The target was RelE from Rickettsia, the toxin of a toxin-antitoxin system and a repressor of translation. Its site combined a strand near the amino terminus with neighboring helices, presenting aliphatic side chains among charged and polar ones.

Target sequence: MKEIILEKRIIKILDRYPENHQRKIKNKILALINNSVTNGSKLLVGYHDFYRCDIGEYRIIYCFNETTIYVILVGKGNDSEGYKLLKNIF

Starting antibody Fv: VH: QVQLVQSGAEVKKPGASVKVSCKASGYGFLYSAFHWVRQAPGQGLEWMGRIDNLKDEIKYAPRLQDRVTMTRDTSTSTVYMELSSLRSEDTAVYYCARGLGRAIDYWGQGTTVTVSS VL: DVVMTQSPLSLPVTLGQPASISCKSSQSVVFRNGKNRLNWFQQRPGQSPRRLIYEASNRASGVPDRFSGSGSGTDFTLKISRVEAEDVGVYYCMQNLQVPDTFGQGTRLEIK

Backbone model:
């Protein structure tokens, strides 16, 4: 069973969302333990090791290996702030 | 600021139950794990179990699994530990502790539970 | 259960001198990612424990650099390079690889 890595910065982002949205995001992330490339997962264009999956209005950027899933970014899909955060990471 | 504030001291008779609360403040309740660890007078530390809010998973020490129940209330950011069928050897300070996954980063102030006839 | 054995159990030390505490596990505490699931905690008199070291050698935030951890697999050491008065207390190692998590017996550090 894989471990999930959520850095404090991601947790702080999640804490600002409504609780019912946080639960949906959490459940989507948990599903990656059993199947790290789901039917809704897509490779992030231009990045071979990073995947995107969606839940409602939210996008989750992640990568993984045999032991671990790394949540890199969580943000709203149509938000220009999400685009800026992604650019700052890479 | 992560803080863990536990409920007050309790005196119980053998055969009774005790329920200790641990209110968490700061960030990340839904993504944290909470551990319970006890310390009998003059003794070392004994891990009792963990409730992992990220994975929705509870693990108990096998020695205690028949008597311990761990629960949470997300609306109040509170975790609980209940120990039933109390014996005199259950007299201890009961700590809650918090971390991500299996880690233990922060500890509560402790709750003294005294079991006496 | 993984048994954690500390030595010594009592450690009187002169102020300013080094101190060393051993912790041995009954089986390896290395996780699949190569990290040691081994932690050190300090409990000062009358206080809750606090984390000193995680993953065998990483100091927790706010822990002075006179504390260091080393070792791998089954053999681990906590060192204090220069003991200060505030270091009095009981030190515990803990493994968190296998349920139940288990602590060593504790090492009581006292100033001579």

All structures and binding changes described here were predicted by a computational model rather than observed. Residues were numbered sequentially along each chain, not by an antibody convention.

At the start, heavy-chain Tyr31 lay against target Leu6, Ile11, Leu14 and Lys26, and heavy-chain Leu54 against target Ile4, Leu6 and Lys26. The light chain met the target around Glu3 and Thr67. Each candidate was made from, and compared with, the best design so far, called the parent.

The first candidate combined heavy-chain Leu54Asn with light-chain Arg32His and was strongly disfavored by the calculation. In the parent, the CDR-H2 leucine covered target Ile4 and Leu6, while the arginine touched target Thr67 and hydrogen-bonded to the backbone of Glu66. The candidate could not be placed reliably on the target, so its contacts were unknown. A polar amide was plausibly a poor partner for aliphatic side chains, although either replacement could have contributed. Neither was kept.

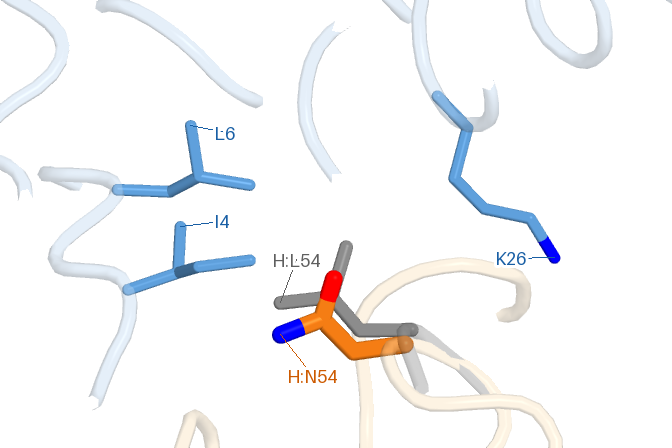
Heavy-chain Leu54Asn is overlaid on the parent's pose near target Ile4, Leu6 and Lys26, with the old side chain gray, the new one orange and target residues blue. These views use one predicted model apiece and draw its polar contacts as dashes; the text counts only contacts that most of the models share.

Heavy-chain Lys55His and Asp56Glu together were predicted to be beneficial. The lysine had rested on target Leu30, whereas histidine hydrogen-bonded to the backbone of target Ile4. Glutamate preserved the salt bridge to target Lys26 and, being one methylene longer, also packed against that residue. Elsewhere, heavy-chain Arg102 gained a salt bridge to target Glu3. The benefit could not be assigned to either replacement alone, and both passed into the new parent.

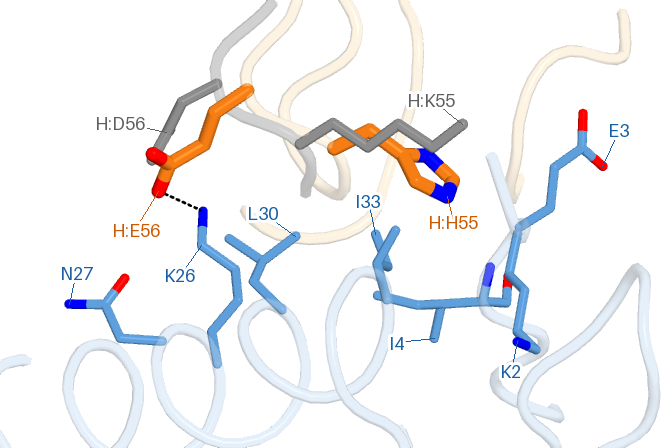
Heavy-chain Lys55His and Asp56Glu are shown with target Ile4, Lys26, Leu30 and their neighbors.

Light-chain Phe31Arg with Asn33Asp was predicted to be neutral. Arginine turned a packing contact with target Glu3 into a salt bridge, and aspartate gave up a marginal contact with target Thr67. Heavy-chain Arg102 meanwhile lost its own bridge to Glu3, suggesting that the carboxylate had merely exchanged partners. The parent was retained.

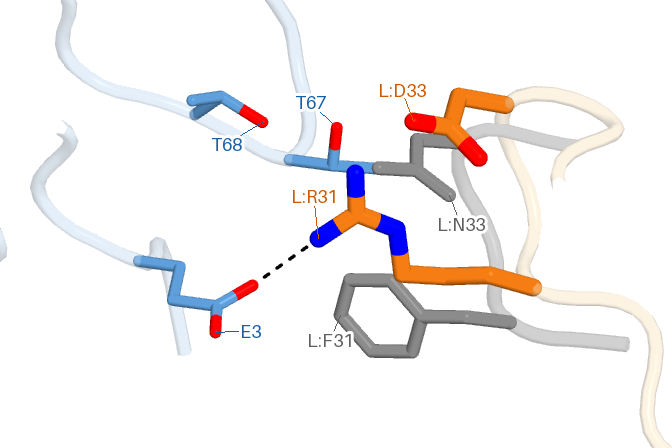
Light-chain Phe31Arg and Asn33Asp appear beside target Glu3, Thr67 and Thr68.

A candidate carrying heavy-chain Leu54Asp and light-chain Arg32Leu was much less likely to bind, by the model. No dependable bound arrangement emerged to show what became of the parent's contacts, including that of the arginine with target Thr67. Burying a carboxylate against target Ile4 and Leu6 would be expected to carry a high cost in lost hydration. However, the same light-chain position had again changed alongside the leucine, so the cause remained ambiguous, and the pair was dropped.

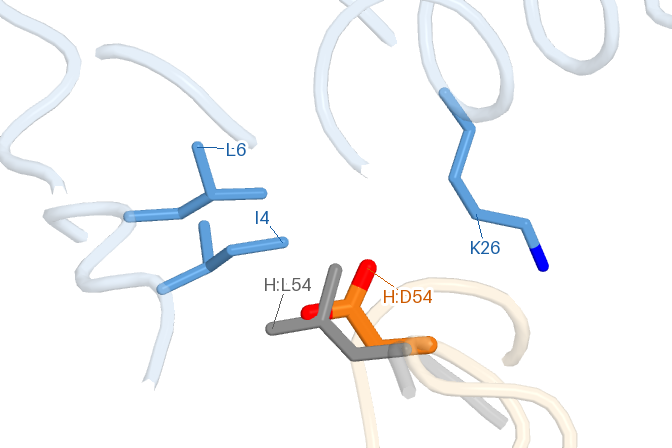
Heavy-chain Leu54Asp is superimposed on the parent's pose with target Ile4, Leu6 and Lys26.

The calculation favored heavy-chain Tyr31Trp combined with Gly101Asn. In CDR-H1, tryptophan kept the tyrosine's contacts, including a hydrogen bond to target Gln22, and extended its packing to Gln22, Ile25 and Ile29. The larger indole probably filled this mostly nonpolar surface more completely while still offering a hydrogen-bond donor. In CDR-H3, where glycine had made no lasting contact, asparagine lay against target Ile5 and hydrogen-bonded to the backbone of Leu6. Either gain could have mattered, and this candidate became the parent.

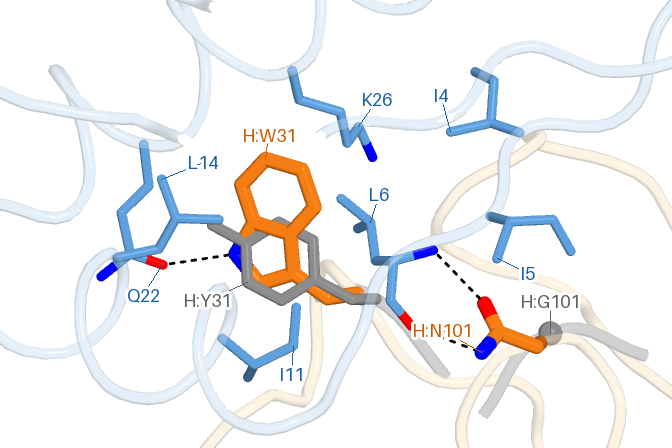
Heavy-chain Tyr31Trp and Gly101Asn are drawn among target Ile5, Leu6, Ile11, Leu14, Gln22 and Lys26.

Heavy-chain Leu54His with Arg102Asn was predicted to be deleterious. Histidine still reached target Ile4 and Leu6 but no longer Lys26, and the adjacent heavy-chain His55 lost its packing and backbone hydrogen bond with Ile4. Removing the arginine also removed its salt bridge to target Glu3. A flat, polar ring may have seated CDR-H2 less well than leucine did, though the lost charge offered another explanation. The parent stayed unchanged.

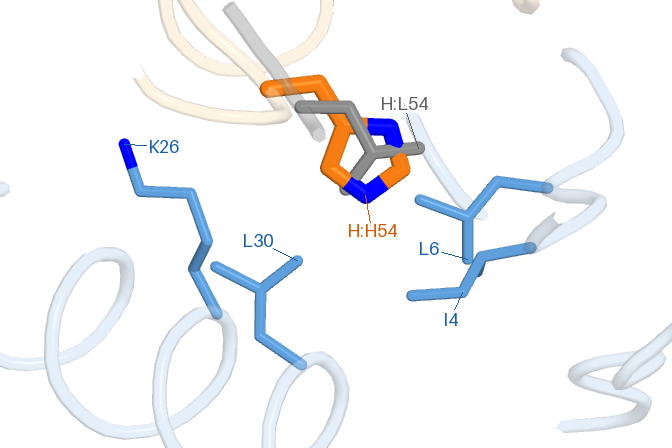
Heavy-chain Leu54His is shown against target Ile4, Leu6, Lys26 and Leu30.

The single replacement heavy-chain Tyr106Gln left the design about as likely to bind, by the model. This CDR-H3 tyrosine had only grazed target Lys8, and glutamine found no consistent partner. The ring apparently contributed little in this parent, and the replacement was not adopted.

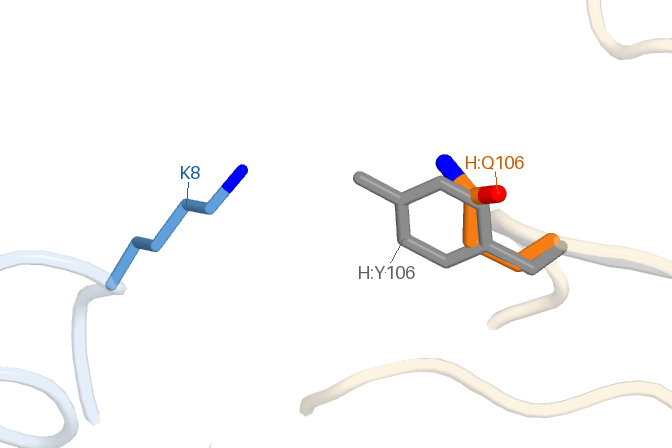
Heavy-chain Tyr106Gln appears with target Lys8.

Pairing heavy-chain Asn53Tyr with Arg102Lys was disfavored by the calculation. The backbone of the CDR-H2 asparagine had hydrogen-bonded to target Lys26, which the tyrosine scarcely reached, perhaps because its bulk shifted the loop. Lysine conserved the arginine's charge but not its salt bridge to target Glu3. New hydrogen bonds from heavy-chain Thr74 and Tyr106 to target Arg23 and Lys8, respectively, seemed insufficient compensation, and the candidate was set aside.

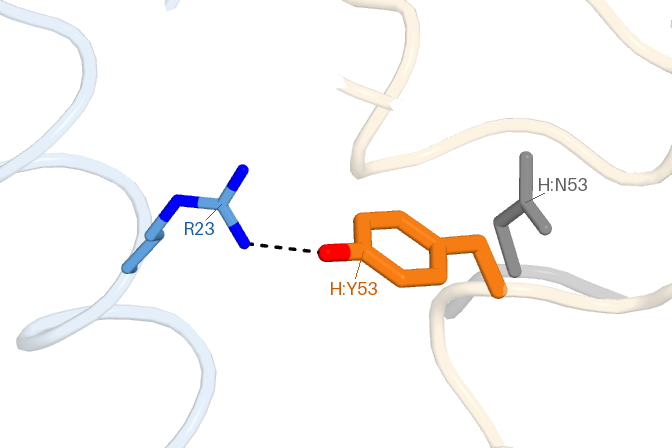
Heavy-chain Asn53Tyr is drawn near target Arg23.

Heavy-chain Glu56Asp and Asn101Gly, both returns to starting residues, made binding less likely in the model. Aspartate kept the salt bridge to target Lys26 but lost the packing against Lys26 and Leu30, while glycine gave up the contacts with target Ile5 and Leu6. Heavy-chain Leu54 also moved from target Ile4 and Leu6 to Leu30. The result suggested that at least one of the two longer side chains helped seat the antibody, and both were retained.

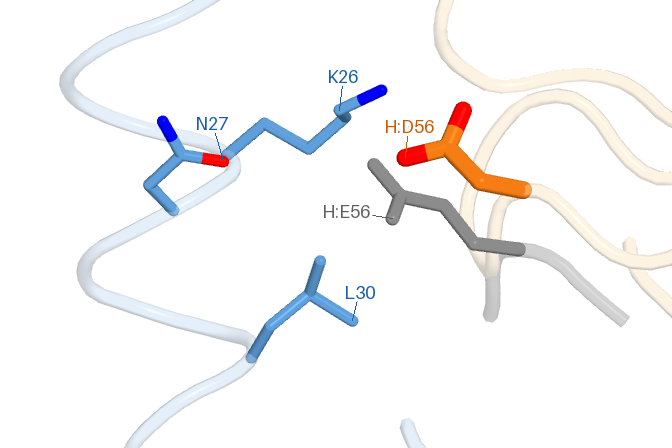
Heavy-chain Glu56Asp is shown beside target Lys26, Asn27 and Leu30.

Heavy-chain Tyr27Leu with Leu30Ile was neither favored nor disfavored by the calculation. Within CDR-H1, the new leucine maintained contact with target Lys12 and Asp15 but lost Ile11, while isoleucine touched target Gln22 as well as Arg23. These positions faced largely polar residues and appeared tolerant of changes in shape. Neither replacement was carried forward.

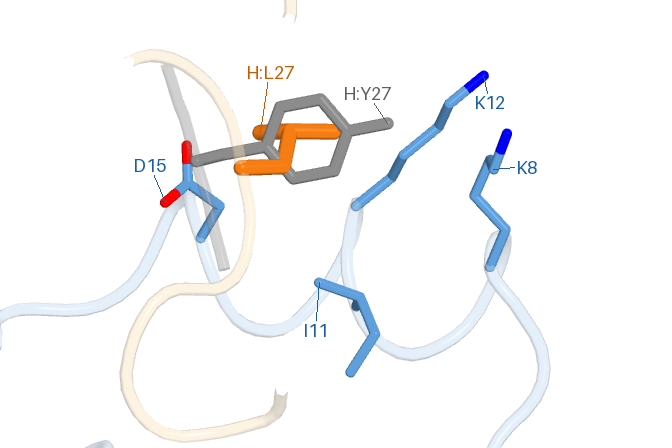
Heavy-chain Tyr27Leu appears with target Lys8, Ile11, Lys12 and Asp15.

Heavy-chain His55Tyr, made alone, was predicted to be beneficial. Tyrosine preserved the packing and backbone hydrogen bond with target Ile4 and also reached Leu30 and Ile33. Its longer aromatic side chain thus spanned strand and helix, a likely source of the improvement. Elsewhere, heavy-chain Asp105 gained a salt bridge to target Lys8, while heavy-chain Asn101 lost its hydrogen bond and heavy-chain Arg102 its salt bridge. This candidate became the parent.

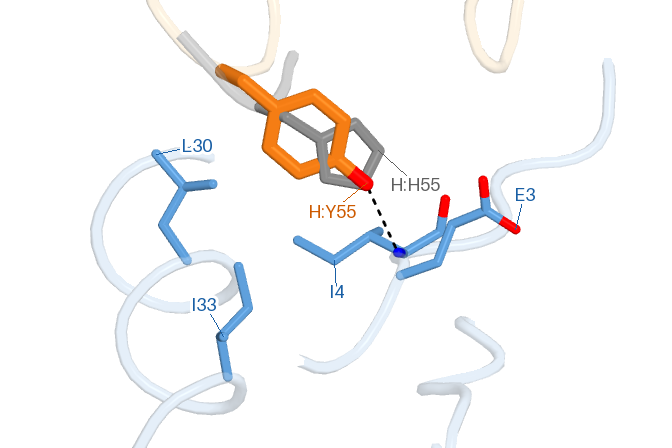
Heavy-chain His55Tyr is drawn with target Glu3, Ile4, Leu30 and Ile33.

For light-chain Phe31Tyr, the prediction was neutral. Both rings rested against target Glu3, and the added hydroxyl made no hydrogen bond to the target. Light-chain Asn33 gained a contact with target Thr67, while the salt bridge from heavy-chain Asp105 disappeared. Phenylalanine remained in the parent.

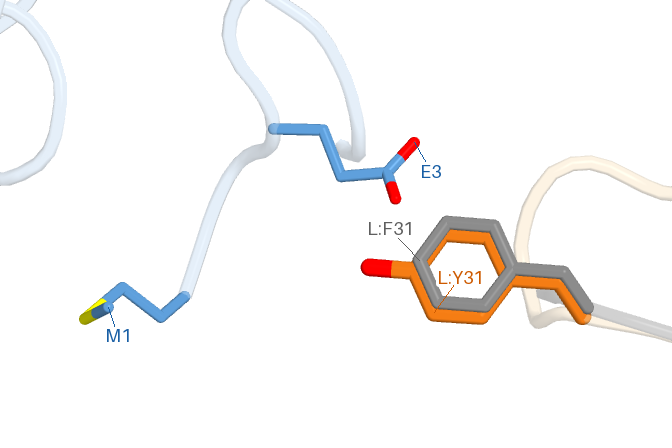
Light-chain Phe31Tyr is shown near target Met1 and Glu3.

The candidate with heavy-chain Tyr55Met and Glu56Tyr was less likely to bind, by the model. Methionine covered target Leu30 and Ile33 but lost both interactions with Ile4. The new tyrosine lay against target Lys26 and Leu30 and hydrogen-bonded to Asn27, at the expense of the salt bridge. These contacts apparently could not make up for the combined loss of the strand contact and the charge pair, so the parent stood.

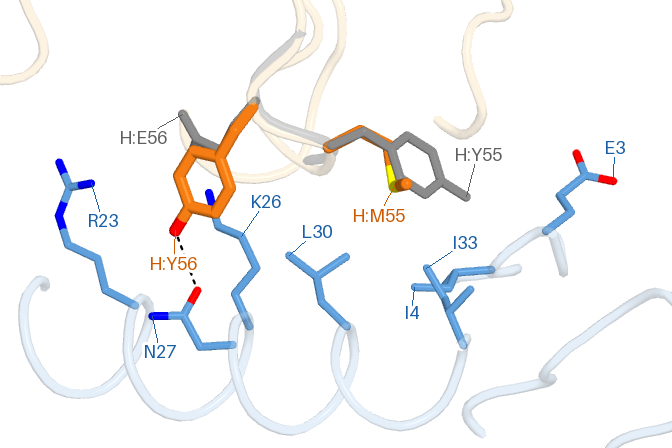
Heavy-chain Tyr55Met and Glu56Tyr appear among target Ile4, Lys26, Asn27, Leu30 and Ile33.

Heavy-chain Tyr55Lys with Asn101Gly was predicted to be strongly deleterious. Lysine only brushed target Lys2 and Leu30, reproducing none of the tyrosine's close interactions. The asparagine had been touching target Ile4, Ile5 and Leu6 lightly, and glycine lost even that. Heavy-chain Leu54 also withdrew from target Leu6, and heavy-chain Leu100 and Asp105 from target Lys8. The contacts pointed mainly to the lost tyrosine, although a more flexible CDR-H3 may have added to the cost. Both replacements were discarded.

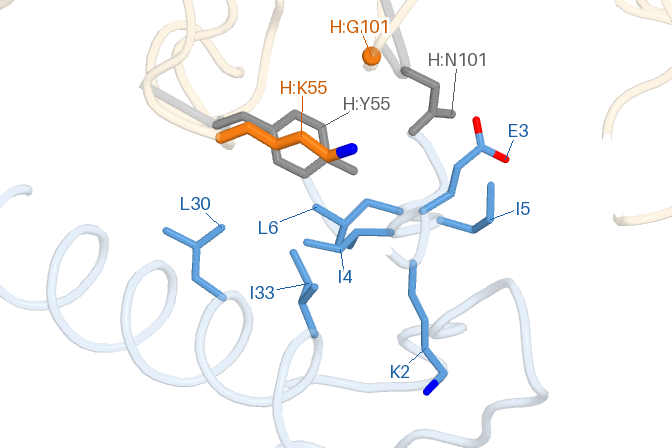
Heavy-chain Tyr55Lys and Asn101Gly are shown with target Lys2, Ile4, Ile5, Leu6, Leu30 and Ile33.

The calculation disfavored heavy-chain Leu30Ile together with Asn53Ser. Isoleucine kept contact with target Gln22 and exchanged Glu19 for Arg23, while serine preserved the backbone hydrogen bond to target Lys26. The contacts did not explain the decline. The same isoleucine had appeared in a neutral pair, which cast some suspicion on serine, but that was in a different parent. Neither was kept.

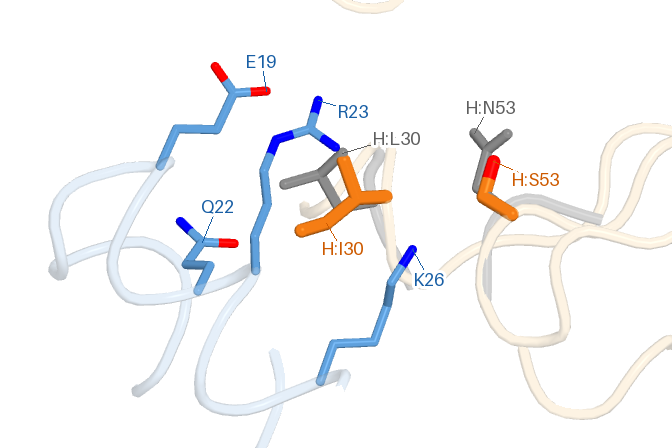
Heavy-chain Leu30Ile and Asn53Ser are drawn beside target Glu19, Gln22, Arg23 and Lys26.

Combining heavy-chain Glu56Thr with light-chain Arg37Tyr was predicted to be deleterious. The short, neutral threonine hardly reached target Lys26, and tyrosine offered target Glu3 a hydrogen bond where arginine had formed a salt bridge. Heavy-chain Arg102 paired with Glu3 again, but heavy-chain Asp105 lost its bridge to target Lys8. Poorer charge complementarity was a reasonable explanation, and the parent was retained.

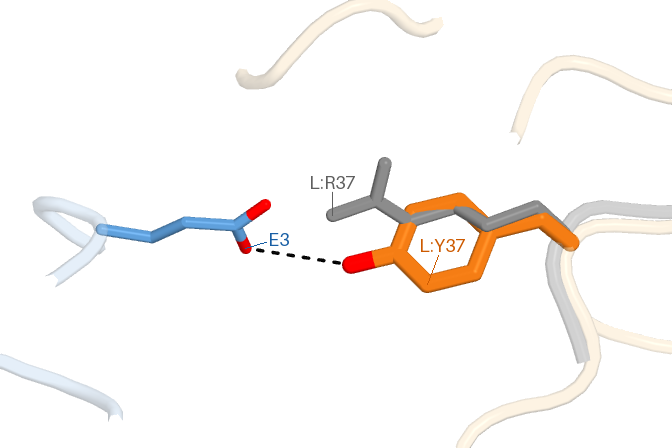
Light-chain Arg37Tyr appears next to target Glu3.

With heavy-chain Trp31His and Ala103Glu, the candidate was far less likely to bind, by the model. Histidine kept the hydrogen bond to target Gln22 but lost the packing against Gln22, Ile25 and Ile29, suggesting that the bond could not substitute for the indole's breadth. Neither alanine nor glutamate in CDR-H3 made a persistent target contact, though an indirect effect of the added charge could not be excluded. The pair was not adopted.

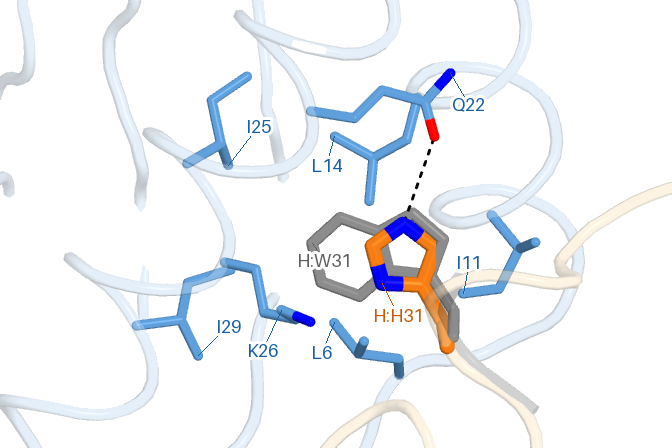
Heavy-chain Trp31His is shown among target Leu6, Ile11, Leu14, Gln22, Ile25, Lys26 and Ile29.

The best design overall was the parent established by heavy-chain His55Tyr. It differed from the start by heavy-chain Tyr31Trp, Lys55Tyr, Asp56Glu and Gly101Asn. The calculation strongly favored it over the starting design, and its interface was predicted with confidence.

Final antibody Fv: VH: QVQLVQSGAEVKKPGASVKVSCKASGYGFLWSAFHWVRQAPGQGLEWMGRIDNLYEEIKYAPRLQDRVTMTRDTSTSTVYMELSSLRSEDTAVYYCARGLNRAIDYWGQGTTVTVSS VL: DVVMTQSPLSLPVTLGQPASISCKSSQSVVFRNGKNRLNWFQQRPGQSPRRLIYEASNRASGVPDRFSGSGSGTDFTLKISRVEAEDVGVYYCMQNLQVPDTFGQGTRLEIK

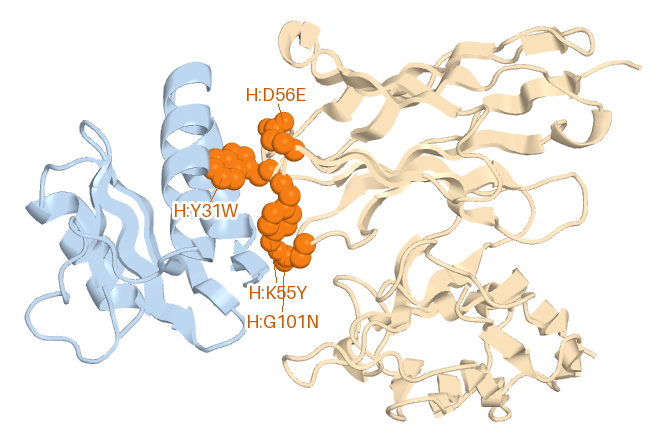
The whole final complex is shown with the target pale blue, the binder pale orange and the side chains that differ from the start as orange spheres.

Taken together, the predictions favored a binder that covered the aliphatic surface between the target's strand and helices, chiefly through three heavy-chain positions. Position 31 was best served by tryptophan, reaching from target Leu6 and Ile11 to Ile25 and Ile29. Position 54 suited a nonpolar leucine against target Ile4 and Leu6. Position 55 suited tyrosine, which joined a hydrogen bond to the target's Ile4 backbone with packing on Leu30 and Ile33. Only that last preference was isolated by a single replacement, and the others were inferred from pairs.

Around this core, the favored arrangement placed heavy-chain Glu56 opposite target Lys26 and light-chain Arg37 opposite target Glu3, with asparagines at heavy-chain positions 53 and 101. Heavy-chain positions 27 and 106 and light-chain position 31 tolerated the alternatives tried. The predictions argued against a small ring at heavy-chain position 31, polar or charged residues at 54, flexible chains in place of the ring at 55, and giving up the flanking salt bridges.